# Side-chain changes in a minibinder against a Phascolarctobacterium protein

## The starting design

The target is a bacterial mobilisation domain-containing protein from Phascolarctobacterium, possibly a single domain of it.

Target sequence: MAPKLKTGKNCDLHLRVNTQLKIYIANKAAENNKTINDYCTDILKNYKYANQLMNIEAIQKKKVRLLSNLANNLNQLAKLCNSEKEAPQKEMLLAMWNDLKAIR

Starting 63-residue minibinder: MSFSIKELLQMLVAAVQRYADILENDDNEDVADYAFEIIEYVFEQLFDKIDEEEKKKKKKKKK

The predicted pose of the binder on its target:
């Protein structure tokens, strides 16, 4: 059974814009062989998509930075443990393990 | 074959670096999950080795 309630997939959006912006939009739409409506909806769709991609990229960059810092701290610990011929403190390693799990 | 604490720490550094490299290059999630599991394994081996060495030190101090 097809749902009958999908007849309203298009609706109106009314915006008040200044004259300079309206002229700009009309010119840009014409340059791209689009109606004003199609031009504006494409921009709004792309803006949402671009924001989603930027958020994903920012999260991944933060994770990579945090992991690089953790690797550096582990390497410093390894050097210290080797030079002093002592095992690392278990509490410190557990804290690093918990930090790594939080980054995941 | 048993790894020393030094070897396990070096392996842990490399495993964390590999996980970071995988995330930076947008590799698939299955590869990233496997890399994280290797980190887990090395941490577990390191904790076990440290516990073993602590038991040895306690035995040597008792008379």
């Amino acid at each position: 059974m097809a749902p009958k309630l999908k007849t309203g997939k298009n609706c109106d959006l009314h915006l008040r814009v200044n004259t300079q912006l309206k002229i700009y939009i009309a010119n840009k739409a014409a340059e791209n062989n689009k109606t004003i409506n199609d031009y504006c909806t494409d921009i709004l769709k792309n803006y949402k998509y671009a924001n989603q991609l930027m958020n994903i990229e920012a999260i991944q960059k933060k994770k990579v930075r945090l992991l690089s810092n953790l690797a550096n701290n582990l390497n410093q610990l390894a050097k210290l443990c080797n030079s002093e011929k002592e095992a690392p403190q278990k509490e410190m390693l557990l804290a690093m393990w918990n930090d790594l799990k939080a980054i995941r | 074959m048993s790894f020393s604490i030094k070897e396990l720490l070096q392996m842990l550094v490399a495993a964390v670096q590999r996980y970071a490299d995988i995330l930076e290059n947008d590799d698939n999630e299955d590869v990233a999950d496997y890399a994280f599991e290797i980190i887990e394994y090395v941490f577990e081996q390191l904790f076990d080795k440290i516990d073993e060495e602590e038991k040895k030190k306690k035995k040597k101090k008792k008379k």

The binder lays two helices against a largely helical site. The first runs along target residues K63 to P88, chiefly through hydrophobic side chains. The second covers the target's L93, M96, W97 and L100, flanked by salt bridges from binder D33 to target R104 and from binder D51 to target K90. All structures and binding effects described here are computed, not measured. Every mutation is in the binder.

## Step 1: Q17->L and F36->Y

Q17, in the first helix, grazes target A71, while F36, in the second, rests against W97, L100, K101 and R104. With both mutated, the modelled interaction is essentially unchanged. L17 packs against A71, and Y36 keeps only L100 and R104. A small gain may offset a small loss, and neither mutation is kept.

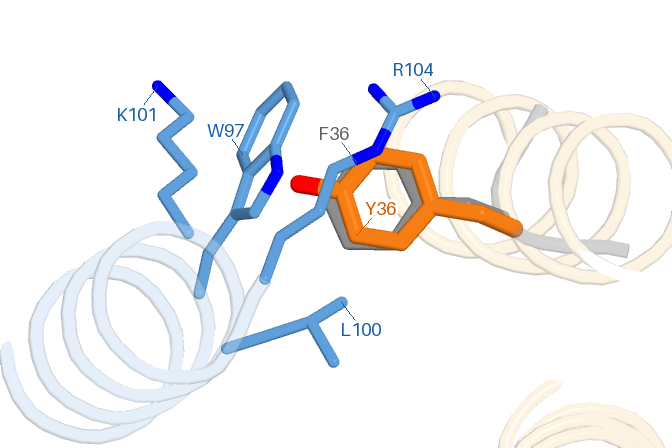
F36->Y beside target W97, L100, K101 and R104, with the old side chain gray, the new one orange and target residues blue. Dashes in these pictures mark polar contacts in a single prediction; the text goes by what most predictions agree on, which may be fewer bonds.

## Step 2: Y19->V

Y19 lies against target L67 from the first helix. Valine here makes the modelled interaction much weaker. V19 still touches L67, but binder D33 loses its salt bridge to R104. The large ring may support the seating of both helices in a way a short side chain cannot.

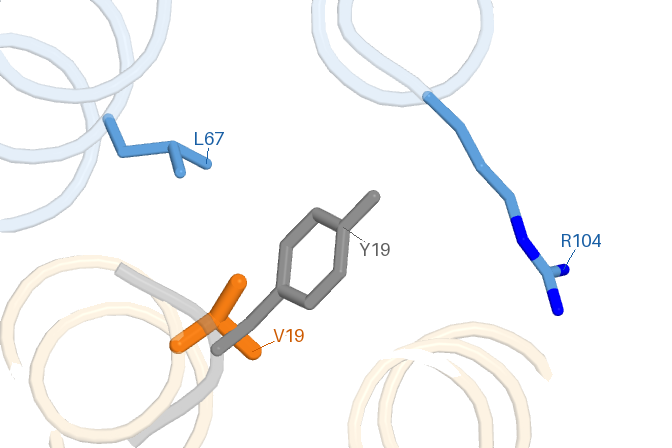
Y19->V with target L67 and R104.

## Step 3: V16->N

V16 sits midway along the first helix, against target L67 and A71. The modelled interaction weakens sharply with asparagine, and the binder can no longer be placed reliably. Burying an amide among nonpolar groups probably leaves its hydrogen bonding unsatisfied.

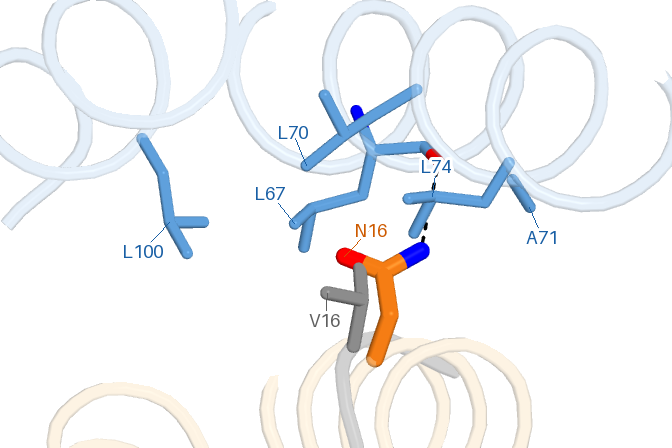
V16->N among target L67, L70, A71, L74 and L100.

## Step 4: L46->F

L46, in the second helix, contacts target L93. The result is a far weaker modelled interaction. F46 reaches P88 as well as L93, while binder I5 loses P88, which suggests that the ring crowds an already filled space.

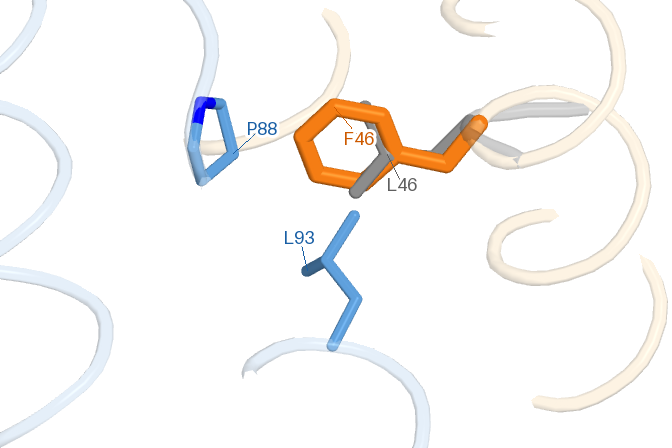
L46->F next to target P88 and L93.

## Step 5: L23->I and F47->L

L23 touches target K63, and F47 lies against K90, L93 and L94. Mutating both leaves the modelled interaction about level. I23 shifts to V64 and L47 retains the ring's partners, so an aliphatic side chain seems adequate at position 47. The starting design remains the running best.

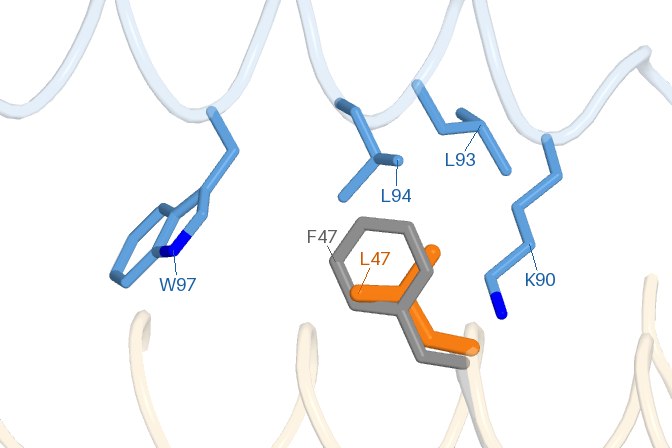
F47->L with target K90, L93, L94 and W97.

## Step 6: L9->M and Y19->F

In the first helix, L9 nestles against target A78, C81 and P88, and Y19 meets L67. The modelled interaction holds steady, and the pair is not carried forward. M9 contacts L77, A78, P88 and L93, while F19 stays on L67. Flexible methionine apparently fits, and the tyrosine hydroxyl looks dispensable.

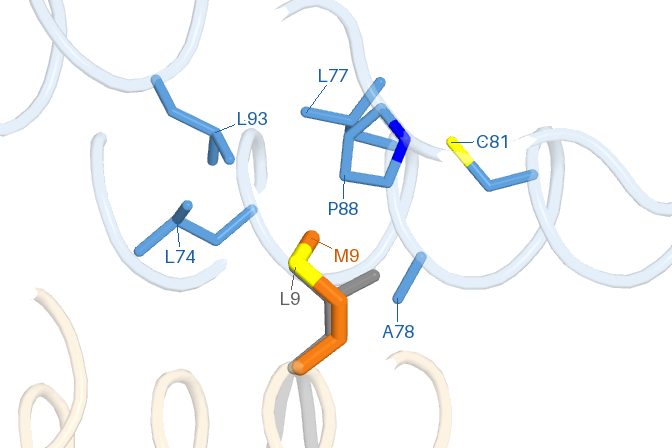
L9->M amid target L74, L77, A78, C81, P88 and L93.

## Step 7: L9->F and V16->T

Here L9, on target A78, C81 and P88, changes together with V16, on L67 and A71. The modelled interaction becomes much weaker. F9 adds L77 and L93, binder I5 loses P88, and T16 keeps valine's partners. Either a rigid ring at position 9 or a buried hydroxyl at position 16 could be responsible.

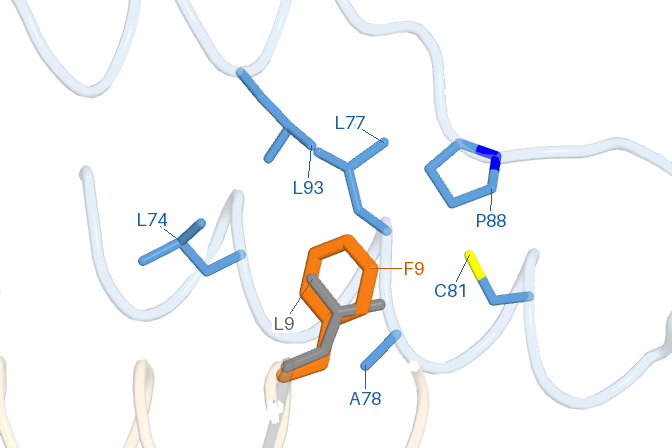
L9->F amid target L74, L77, A78, C81, P88 and L93.

## Step 8: V13->T

V13 faces target L74 and N75 from the first helix. Threonine makes the modelled interaction stronger, and this design becomes the running best. T13 packs against A71 and N75 and hydrogen bonds to the N75 backbone, while binder K6 gains a hydrogen bond to the A78 backbone. Threonine probably suits this spot because it keeps valine's shape and finds a partner for its hydroxyl.

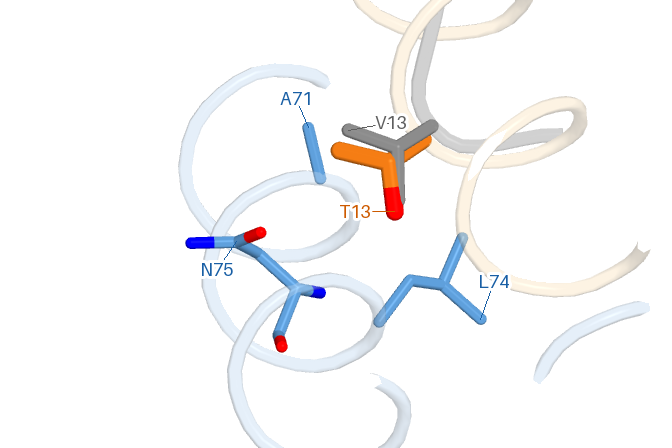
V13->T facing target A71, L74 and N75.

## Step 9: F43->M

F43, central to the second helix, spans target M96, W97 and L100. Placed in the T13 design, methionine gives a weaker modelled interaction. M43 retains only W97, and the bond from binder K6 to the A78 backbone disappears. The narrower side chain seems to cover this hydrophobic patch less fully.

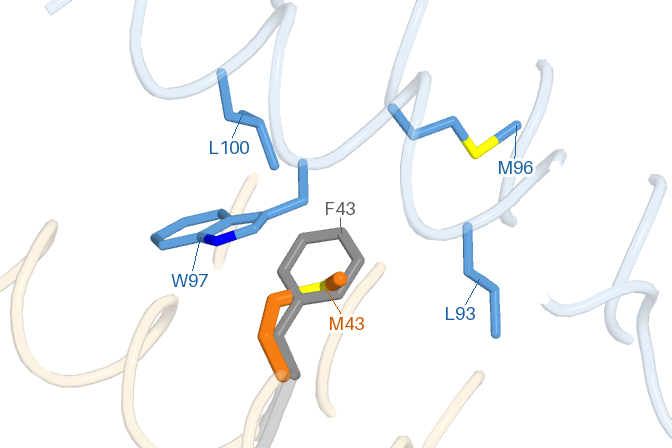
F43->M against target L93, M96, W97 and L100.

## Step 10: L9->Y

In the running best, L9 contacts target L77, A78, C81 and P88. Tyrosine brings a large drop in the modelled interaction. Y9 reaches L74 and L93 but leaves P88, and binder I5 and K6 lose contacts with A87 and A78, respectively. As may have happened with phenylalanine, the ring appears to unsettle this end of the helix.

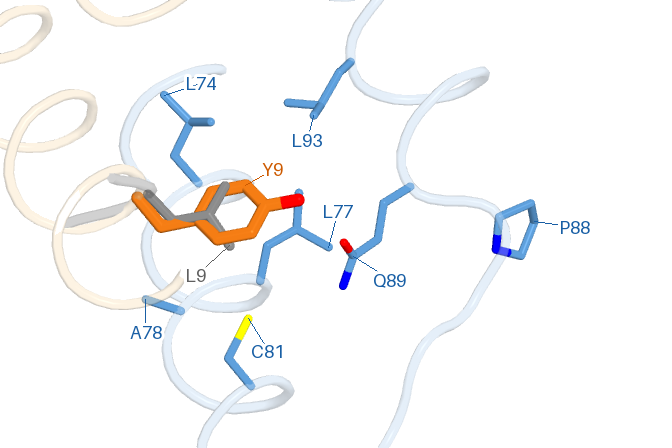
L9->Y among target L74, L77, A78, C81, P88, Q89 and L93.

## Step 11: I39->V and F43->M

I39 touches target L100, a turn away from F43 on M96, W97 and L100. Together the mutations leave the modelled interaction far weaker. V39 still meets L100, but M43 again holds only W97. The loss exceeds that of methionine alone, so trimming both neighbours may leave L100 poorly covered.

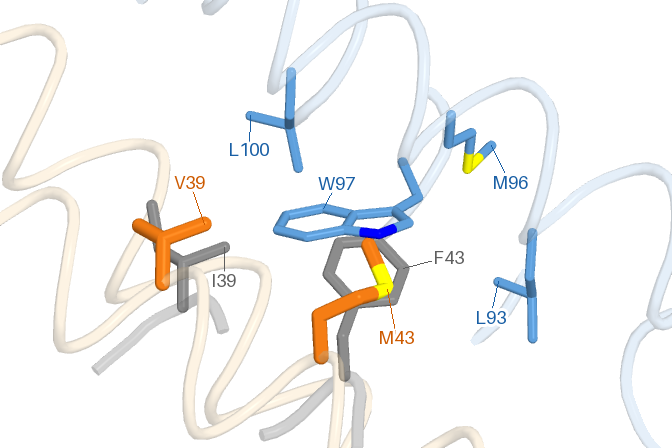
F43->M and I39->V near target L93, M96, W97 and L100.

## Step 12: V16->G and D51->E

V16 rests on target L67 and A71, and D51 pairs with K90. The modelled interaction is greatly weakened, and no dependable binding arrangement emerges. Glycine removes a packing side chain and destabilises helices, making it a likelier cause than the charge-preserving glutamate, although the two are not separated.

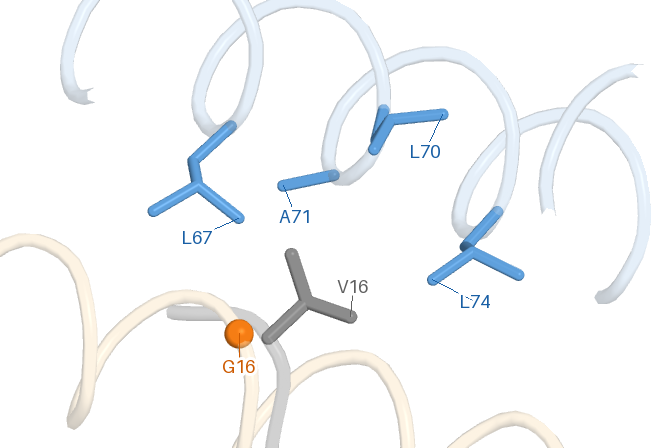
V16->G beside target L67, L70, A71 and L74.

## Step 13: Q10->A and K49->S

Q10, in the first helix, only brushes target A78, as K49, in the second, does E84. Shortening both weakens the modelled interaction. Neither new residue holds a steady target contact, and binder I5 moves from C81, E84 and A87 to P88. Such faint original contacts explain little, though losing a positive charge near E84 may contribute.

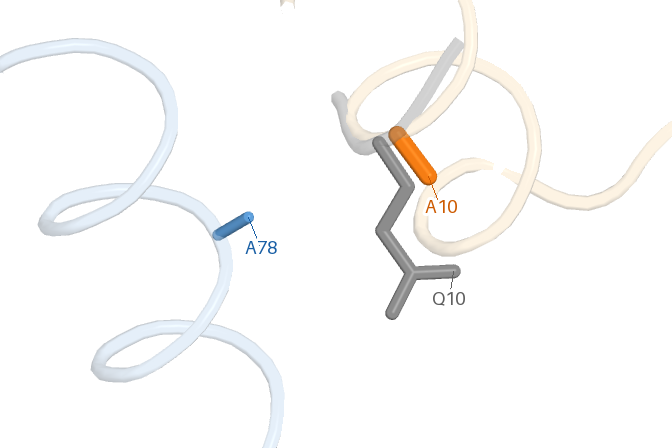
Q10->A near target A78.

## Step 14: F43->I

Isoleucine now replaces the ring that lies over target M96, W97 and L100. The modelled interaction is weaker. Like methionine, I43 keeps only W97, suggesting that breadth matters here as well as hydrophobicity.

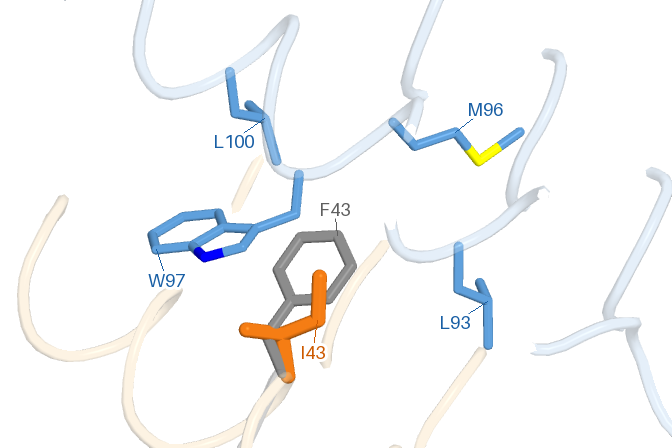
F43->I against target L93, M96, W97 and L100.

## Step 15: Q17->R and E53->V

In the running best, Q17 packs against target A71, and E53, in the second helix, lies against the similarly charged E84. The modelled interaction gets stronger, and both mutations join T13 in a new running best. R17 keeps A71 and hydrogen bonds to N72, V53 touches E84 without repulsion, and binder K6 gains a hydrogen bond to N82. The added bonding and the relief of like charges are both plausible causes, but their shares are unknown.

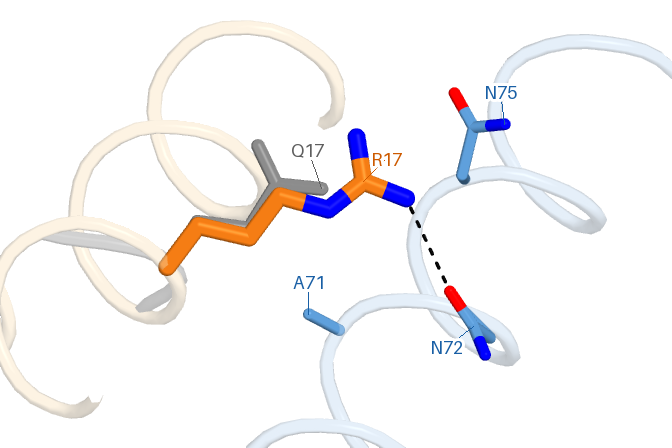
Q17->R with target A71, N72 and N75.

## Step 16: F36->W and E54->A

F36 contacts target W97, L100, K101 and R104, while E54 barely reaches K90. No appreciable change in the modelled interaction follows, so the running best stands. W36 keeps the same partners, A54 makes no lasting contact, and binder I39 loses L100. Position 36 seems to accommodate a larger ring without evident benefit.

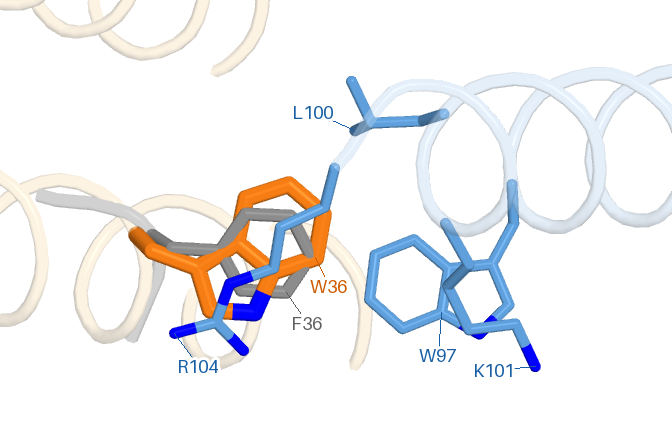
F36->W beside target W97, L100, K101 and R104.

## Step 17: E37->D and F43->M

E37, in the second helix, has no stable target partner, whereas F43 covers M96, W97 and L100. The modelled interaction stays about the same, and the pair is not adopted. D37 grazes R104, and M43 again touches only W97. The contacts do not explain why methionine is tolerated this time; D37 or the mutations from step 15 may compensate for its reduced coverage.

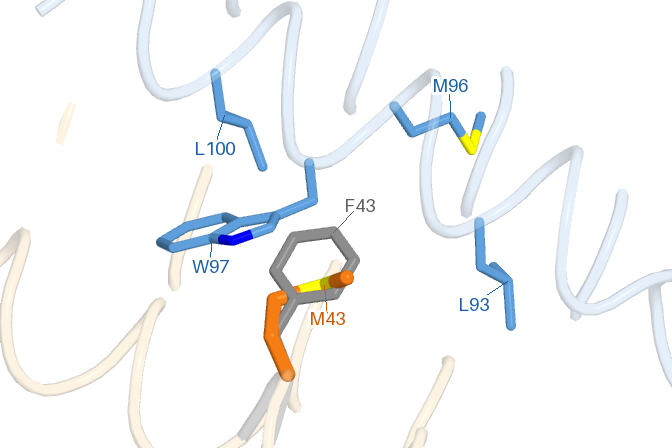
F43->M, made alongside E37->D, with target L93, M96, W97 and L100.

## The resulting design

The best design overall comes from step 15 and carries V13->T, Q17->R and E53->V. Its modelled interaction is stronger than that of the starting design, and its interface is predicted with confidence.

Final sequence: MSFSIKELLQMLTAAVRRYADILENDDNEDVADYAFEIIEYVFEQLFDKIDEVEKKKKKKKKK

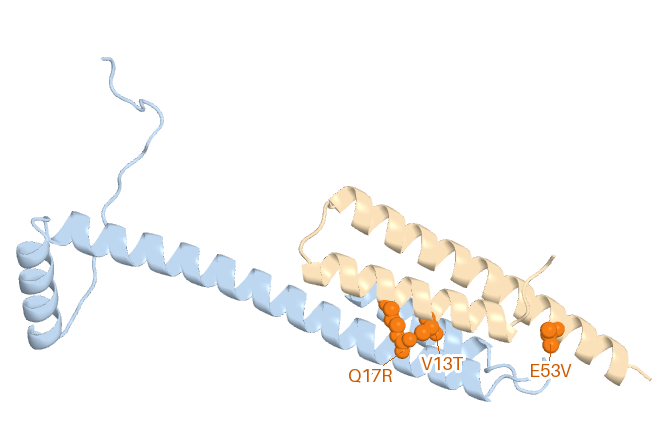
The final complex, with the target pale blue, the binder pale orange and side chains that differ from the start as orange spheres.

## What the target asks of a binder

The predictions favor a closely fitted hydrophobic core. On the binder's first helix, this means leucine or methionine at position 9, valine at 16 against target L67 and A71, and an aromatic ring at 19. On the second, it means isoleucine at 39, leucine at 46 and preferably phenylalanine at 43, across target M96, W97 and L100. Position 36 appears to accept different aromatics, and 47 either phenylalanine or leucine.

Around that core, the predictions favor polar groups with partners: T13 bonding to the target's N75 backbone and, as a pair, R17 reaching N72 with an uncharged residue at 53 beside E84. The binder's D33 and D51 retain their salt bridges to target R104 and K90, though their contribution is not isolated.

The predictions argue against rings at binder positions 9 and 46, polar residues or glycine at 16, a small side chain at 19, and shrinking 39 with 43 or 10 with 49. Extra contacts from a bulky residue do not by themselves bring stronger predicted binding.